User: The target is the nucleotide-binding protein Geob_0921 from Geotalea daltonii, and the starting design is an 85-residue minibinder.

Target sequence: MPSFDIVSKVDMQEVDNAVNQAVKEIAQRYDFKGSKSEVTLEKDAIKVLTEDDFRLKAIIDILQSKFIKRGISAKALQYGKVENASGSMVRQVIDVQQGVSKEKGKEINNVIKETKLKVQSQIQDDQVRVTGKNIDDLQQVIQLLKGKDLGLDLQFVNFRQ

Starting design: PSMVEKIAEELLDIVEEMLKEARKLKGKEREAMLEPIEGIKKFLFFILGKRYDETKDPEEKKRLKKQSDRLYELRMQYYEIYEEQ

The predicted pose of the binder on its target:
Amino acid sequence: MPSFDIVSKVDMQEVDNAVNQAVKEIAQRYDFKGSKSEVTLEKDAIKVLTEDDFRLKAIIDILQSKFIKRGISAKALQYGKVENASGSMVRQVIDVQQGVSKEKGKEINNVIKETKLKVQSQIQDDQVRVTGKNIDDLQQVIQLLKGKDLGLDLQFVNFRQ
Amino acid sequence: PSMVEKIAEELLDIVEEMLKEARKLKGKEREAMLEPIEGIKKFLFFILGKRYDETKDPEEKKRLKKQSDRLYELRMQYYEIYEEQ
């Protein structure tokens, strides 16, 4: 039965490249001379550790600038609370949204149901699978979702006959 | 207020006006309006951070933090304008 998957994949190699570029800029900038700032990528989390709120905001701006230049959507990033860390440092975790969240999956399902097309959609972990007998109906779902602003960068993959 | 505070306030005002103009533009004209803001942001981070480290006046530290917060708000508008395209 024809099907495809709706995913929101972030290219984690590009995230890693952006983090590496940010680290290099921090190492070169005079305003970070002597700083013990750290920016690391662990799985889908970017961990920032630095001396104060001013440096933290500057590091976040460096990261955001590198993400934009590499085509990483700001909508894929979730900023945690700024927290105090040991040694009078401050810390912030930025989670990279890898996949379609349960909330967004429900929103996608509702949009598909409103079409009244003869298709079924199923949330599967971090993706939504769409199945239907008519390939034209599947293509209409894709075109509809491409035209909607769902706050996600969606990809349509794993097409099956 | 210190000279850093006066310079930062004027630059923040300039960035705000540049963002207002950028919203009226599209394509390459919008990009041209946004591009100088990258340099202005870096300069603001540098002078505000440096002065924050140097000053012992708690009232000046408060004003510098307020300017840093305003810079954050303007940065959010900056990235929002990029996402509109």
């Amino acid at each position: 039965m024809p099907s495809f998957d709706i995913v929101s994949k972030v290219d984690m190699q590009e995230v890693d490249n952006a983090v590496n570029q940010a680290v290099k800029e921090i190492a070169q900038r005079y305003d970070f001379k002597g700083s013990k700032s750290e920016v690391t990528l662990e799985k889908d989390a970017i961990k920032v550790l630095t001396e104060d709120d001013f440096r933290l905001k500057a590091i976040i701006d460096i990261l955001q600038s590198k993400f934009i230049k590499r085509g990483i959507s700001a909508k894929a990033l979730q900023y945690g609370k700024v927290e105090n860390a040991s040694g009078s440092m401050v810390r912030q975790v930025i989670d990279v949204q890898q996949g379609v969240s349960k909330e967004k999956g429900k929103e996608i399902n509702n949009v598909i149901k409103e079409t009244k097309l003869k298709v079924q959609s199923q949330i599967q972990d971090d993706q939504v699978r769409v199945t239907g007998k008519n390939i034209d109906d599947l293509q209409q779902v894709i075109q509809l979702l491409k035209g909607k602003d769902l706050g996600l960068d969606l990809q349509f993959v794993n097409f099956r006959q | 207020p210190s000279m850093v505070e006066k310079i930062a306030e004027e630059l923040l005002d300039i960035v705000e006006e540049m963002l207002k103009e950028a919203r009226k533009l599209k394509g390459k004209e919008r990009e041209a309006m946004l591009e100088p803001i990258e340099g202005i942001k870096k300069f603001l981070f540098f002078i505000l951070g440096k002065r924050y480290d140097e000053t012992k006046d708690p009232e000046e530290k408060k004003r510098l933090k307020k300017q840093s917060d305003r810079l954050y708000e303007l940065r959010m508008q900056y990235y929002e304008i990029y996402e509109e395209q």

How does the binder sit?

Expert: Its second and third helices lie against a mostly helical patch of the target. Binder Leu48, Tyr52 and Ser68 gather around target Phe54, while binder Phe45 rests against target Lys57, Ala58 and Asp61. Salt bridges link binder Asp69 to target Lys57, and binder Lys41 and Arg75 to target Asp61. Farther along, binder Tyr79 and Tyr82 meet target Ile68.

All structures and effects on binding here are computed, not measured, and reflect how a prediction model judges the interface. Each variant is compared with the current lead, initially the starting design.

User: What does L48I do?

Expert: Binder Leu48 touches target Phe54. The mutation is predicted to be damaging. Isoleucine still reaches that ring, but the salt bridge from binder Asp53 to target Arg55 disappears, among other shifts. Branching nearer the backbone may alter how the helix sits.

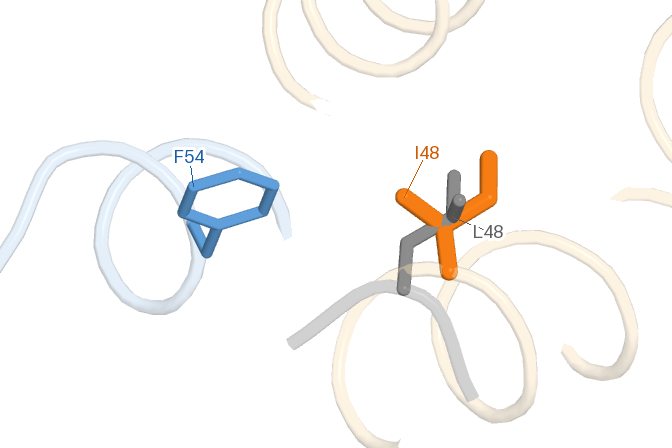
L48I is shown beside target Phe54, with the old side chain gray, the new one orange and the target blue. In every panel, a dashed line is a polar contact in that particular model; a bond that most other predictions lack is treated as absent in the text.

User: What about F45L with F46N?

Expert: Binder Phe45 contacts target Lys57, Ala58 and Asp61, and binder Phe46 meets target Asp31. This variant comes out behind in the prediction. Leu45 loses touch with target Lys57, and Asn46 finds no lasting partner. Reduced packing may be responsible, though the pair leaves the blame unassigned.

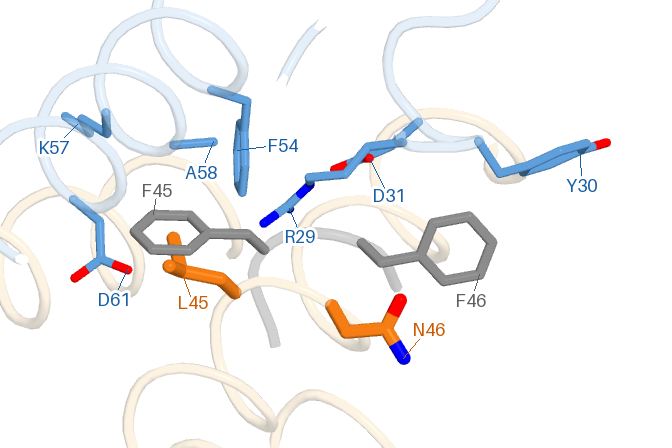
F45L and F46N are shown with target residues including Asp31, Lys57, Ala58 and Asp61.

User: And F45L with Y82E?

Expert: Binder Phe45 lies over target Lys57, Ala58 and Asp61, while binder Tyr82 leans on target Ile68. The pair scores far below the current lead. The binder can no longer be placed reliably, so contacts offer no explanation, although a charged glutamate may suit the nonpolar Ile68 poorly.

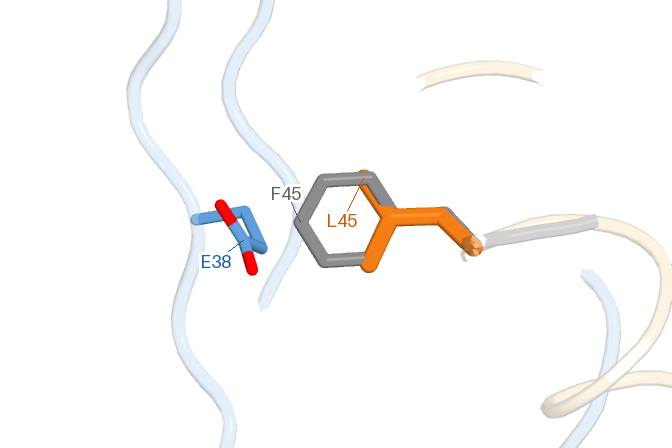
F45L is shown with target Glu38, with the old binder laid onto the new pose.

User: How does K65F fare?

Expert: Binder Lys65 forms a salt bridge with target Asp53. The mutation is predicted to be tolerated, with no clear gain, and is not kept. Phenylalanine lies against target Asp53 and Phe54, so new packing may offset the lost charge pair.

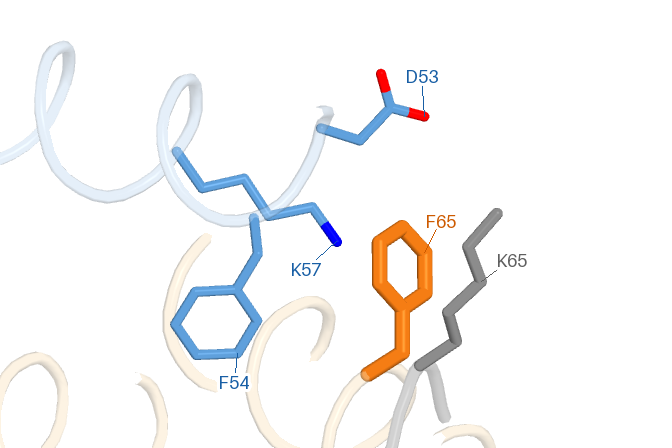
K65F is shown with target Asp53, Phe54 and Lys57.

User: What does F45L do alone?

Expert: The binder's ring spans target Lys57, Ala58 and Asp61. With leucine there, the design is predicted to bind worse. Leucine reaches the same residues, so the contacts do not explain the drop.

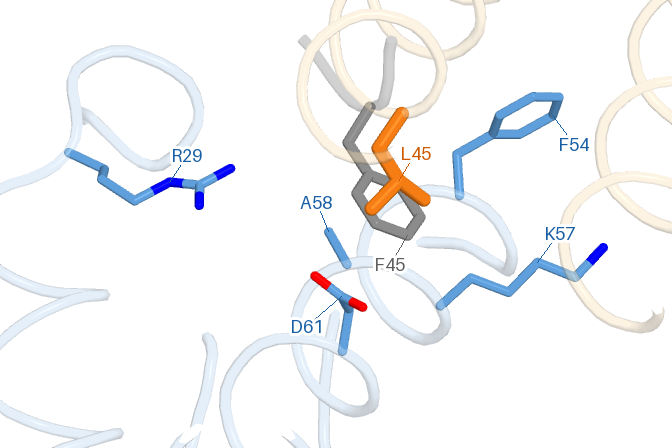
F45L is shown with target Arg29, Phe54, Lys57, Ala58 and Asp61.

User: And F45T?

Expert: This takes the same ring away from target Lys57, Ala58 and Asp61. The variant scores about level with the current lead, which stays. Threonine retains only the Ala58 contact, while binder Leu64 now meets target Phe54. An aromatic ring appears dispensable here.

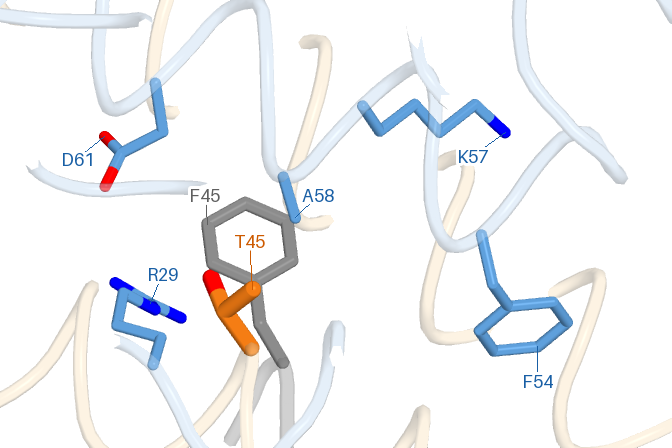
F45T is shown with target Arg29, Phe54, Lys57, Ala58 and Asp61.

User: What happens with Y52W and Y82I together?

Expert: Binder Tyr52 touches target Phe54, and binder Tyr82 touches target Ile68. The prediction is essentially unchanged, and neither mutation is carried forward. Both replacements keep those partners, and Trp52 adds a hydrogen bond to target Asp52. Preserved nonpolar packing may be enough at these sites.

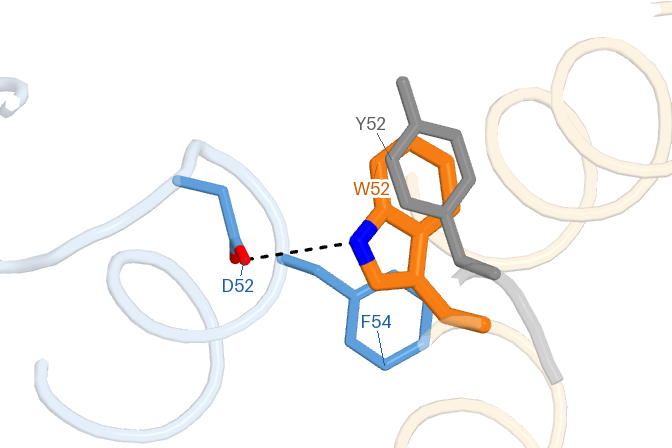
Y52W is shown with target Asp52 and Phe54.

User: What about D69E?

Expert: Binder Asp69 pairs with the positive charge of target Lys57. Glutamate comes out behind in the prediction. Despite carrying the same charge, it makes no stable target contact, which suggests that this salt bridge depends on the length of the side chain.

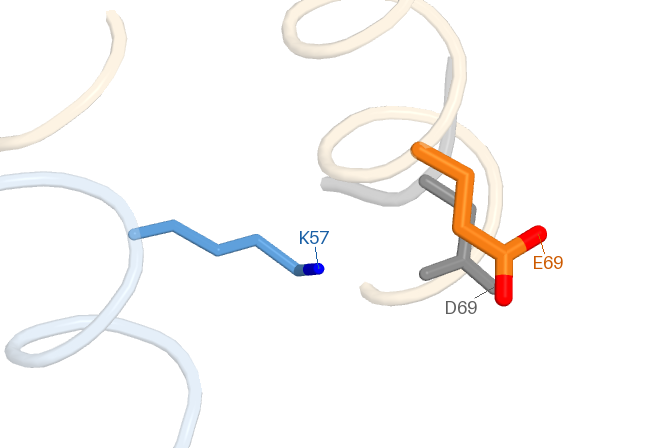
D69E is shown with target Lys57.

User: How does Y79K do?

Expert: Binder Tyr79 hydrogen-bonds to target Asp61 and rests against target Gln64 and Ile68. The mutation is predicted to be severely damaging. No dependable binding arrangement emerges. A flexible, charged lysine probably cannot replace a broad ring that both covers the target helix and positions a hydroxyl.

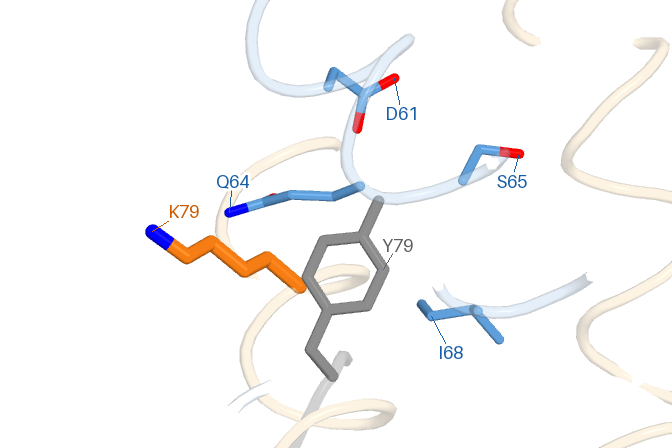
Y79K is shown with target Asp61, Gln64, Ser65 and Ile68.

User: And F45V?

Expert: Binder Phe45 covers target Lys57, Ala58 and Asp61. Valine scores below the current lead. It touches only Ala58, and binder Leu48 loses contact with target Phe54. Since the similarly sized threonine is tolerated, size alone is no explanation, but the disturbance at Phe54 may matter.

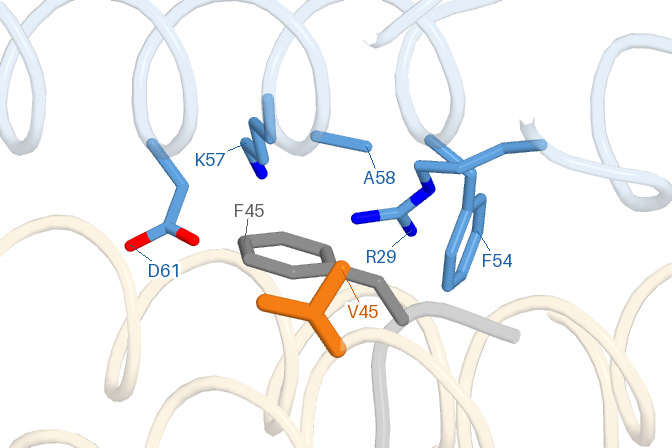
F45V is shown with target Arg29, Phe54, Lys57, Ala58 and Asp61.

User: What about F45M with D69E?

Expert: Both original binder residues contact target Lys57, and Phe45 also meets target Ala58 and Asp61. This variant is predicted to bind worse. Its placement is too uncertain to read contacts from. D69E is unfavorable alone, so methionine's own effect remains unknown.

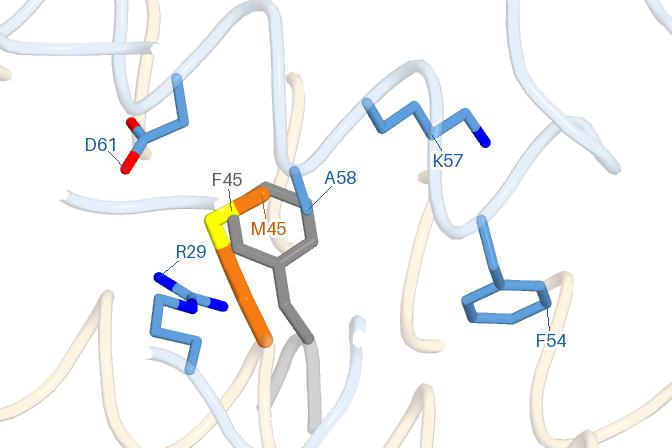
F45M is shown with target Arg29, Phe54, Lys57, Ala58 and Asp61.

User: What do M33L and R75I do together?

Expert: Binder Met33 has no consistent target contact. Binder Arg75 lies against target Asp61, forms a salt bridge with it and hydrogen-bonds to target Gln64. The pair comes out far ahead in the prediction and becomes the current lead.

Leu33 also lacks a target partner, while Ile75 keeps the packing against Asp61 without the polar bonds. A compact nonpolar side chain may fit better than arginine, which is costly to immobilize and strip of water. Leu33 could also help the binder's fold, and no variant separates the two.

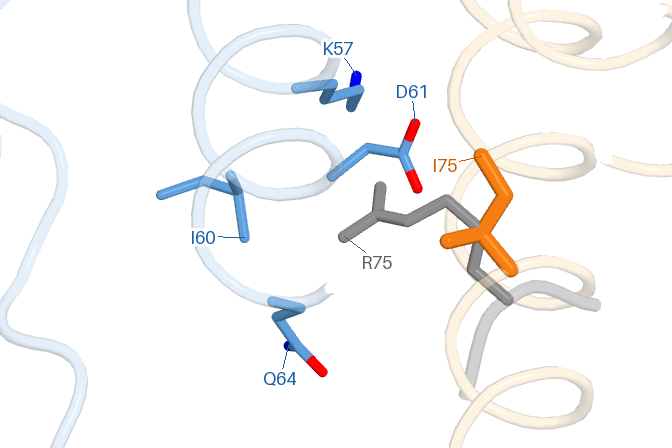
R75I is shown with target Lys57, Ile60, Asp61 and Gln64.

User: On that lead, what about F45D with L48Y?

Expert: Binder Phe45 still meets target Lys57, Ala58 and Asp61, and binder Leu48 meets target Phe54. The variant is predicted to bind far worse. It has no trustworthy placement. Aspartate might repel target Asp61, or tyrosine might crowd Phe54.

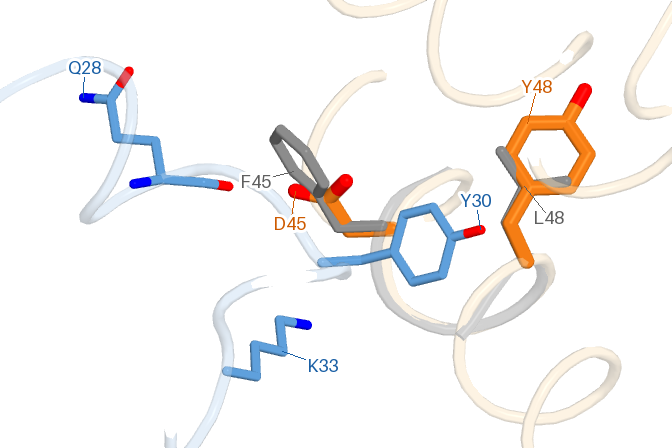
F45D and L48Y are shown with target Gln28, Tyr30 and Lys33, with the old binder laid onto the new pose.

User: How does Y72W fare?

Expert: In the current lead, binder Tyr72 sits against target Lys57 and Ile60. Tryptophan is predicted to be damaging. It keeps those partners, but binder Glu83 loses its hydrogen bonds to target Ser73 and the Ala74 backbone, and binder Asp53 loses its bridge to target Arg55. The larger ring may nudge the binder out of position.

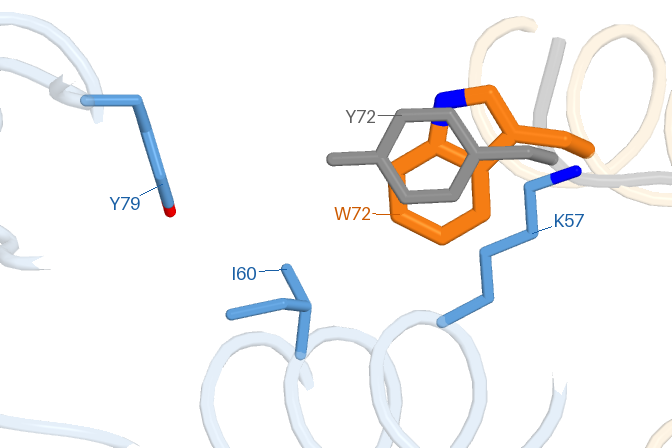
Y72W is shown with target Lys57, Ile60 and Tyr79.

User: And L64F?

Expert: Binder Leu64 only grazes target Phe54. The variant scores about the same as the current lead and is not adopted. Phenylalanine makes similarly faint contact, so its extra bulk seems to add little.

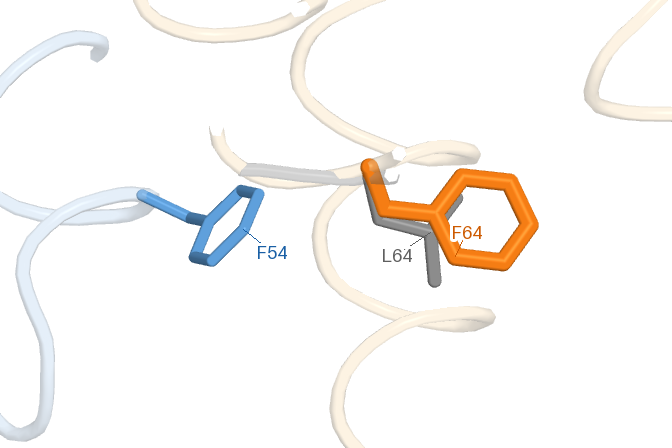
L64F is shown with target Phe54.

User: What does F46D do?

Expert: Binder Phe46 rests on the target loop at Tyr30 and Asp31. Aspartate is predicted to be tolerated, leaving the current lead in place. It only brushes those residues, while binder Lys50 comes against target Tyr30 and may compensate.

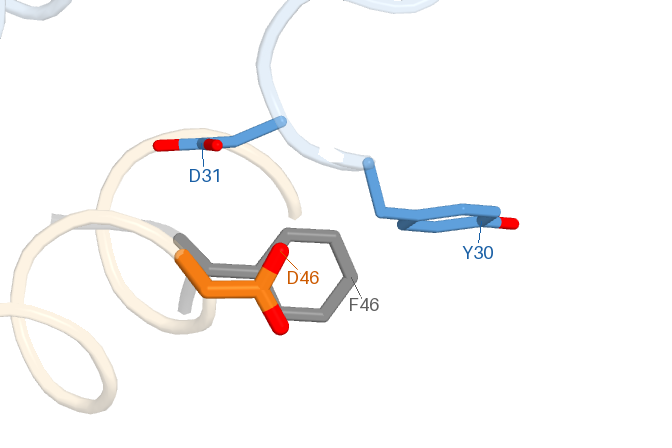
F46D is shown with target Tyr30 and Asp31.

User: What about F45L on this lead?

Expert: Binder Phe45 contacts target Lys57, Ala58 and Asp61, as before. Here leucine scores slightly above the current lead and is carried forward. It keeps those contacts, while the bridge from binder Asp53 to target Arg55 is lost, so the contacts do not account for the gain. The same mutation is unfavorable in the starting design, suggesting that its effect depends on M33L, R75I or both.

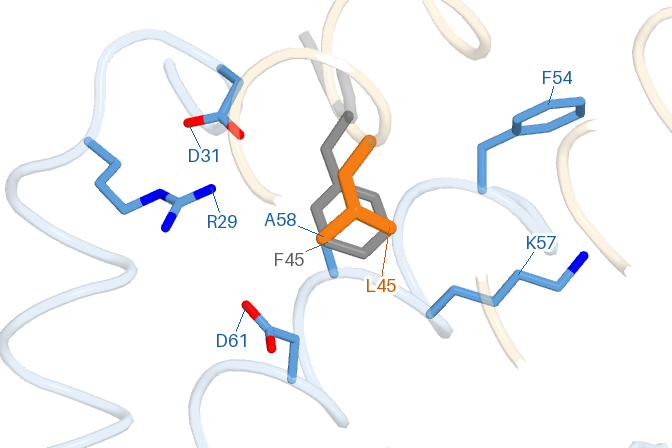
F45L is shown with target residues including Phe54, Lys57, Ala58 and Asp61.

User: And G49V?

Expert: Binder Gly49 hardly reaches target Phe54. The mutation is predicted to be slightly advantageous and joins the current lead. Valine nestles against target Phe54 and Arg55, binder Leu64 engages that same ring, and binder Asp53 regains its bridge to Arg55. Valine probably fills space that glycine leaves empty.

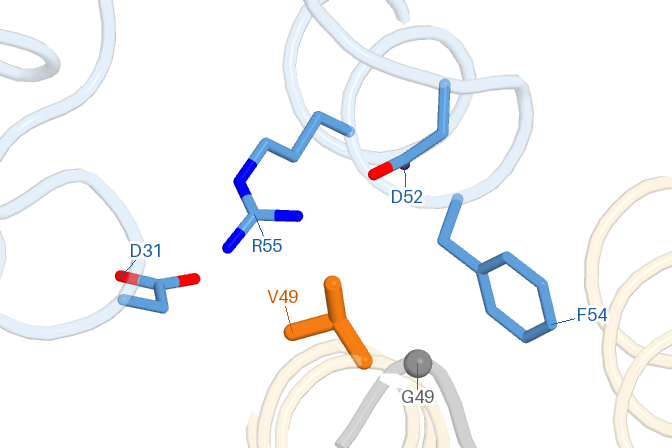
G49V is shown with target Asp31, Asp52, Phe54 and Arg55.

User: Which design is best overall?

Expert: The one carrying M33L, F45L, G49V and R75I. It is predicted to bind far better than the starting design, with a confidently modelled interface.

Final design: PSMVEKIAEELLDIVEEMLKEARKLKGKEREALLEPIEGIKKFLLFILVKRYDETKDPEEKKRLKKQSDRLYELIMQYYEIYEEQ

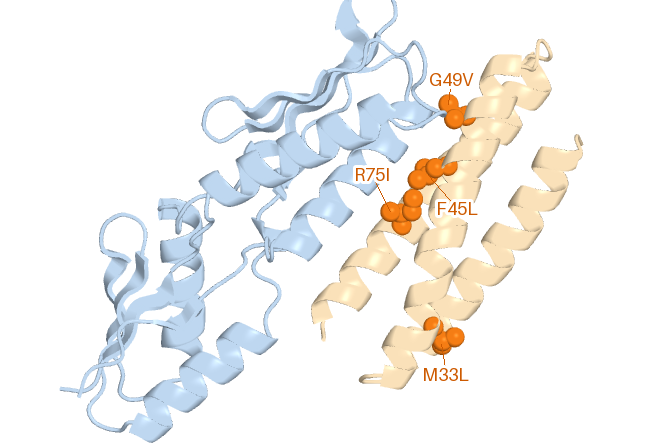
The final complex is shown with the target pale blue, the binder pale orange and the side chains that differ from the start as orange spheres.

User: What does this target want from a binder?

Expert: The predictions favor nonpolar packing around target Phe54, supplied by binder Leu48, Val49, Tyr52 and Leu64. Beside target Asp61, they favor medium-sized aliphatic side chains: binder Ile75, assessed only together with Leu33, and, slightly, Leu45 once that pair is present.

The favored design also keeps well-placed polar groups. Binder Lys41 pairs with target Asp61, and the short binder Asp69 with target Lys57. Binder Tyr79 hydrogen-bonds to target Asp61 while covering Gln64 and Ile68, and binder Tyr72 lies over target Lys57 and Ile60. Binder positions 46, 52, 64 and 65 appear more forgiving.

The predictions argue against isoleucine at binder position 48, valine at 45, glutamate at 69, tryptophan at 72 and especially lysine at 79. They also strongly disfavor F45D with L48Y and F45L with Y82E, each of which puts an acid where a ring meets a target helix.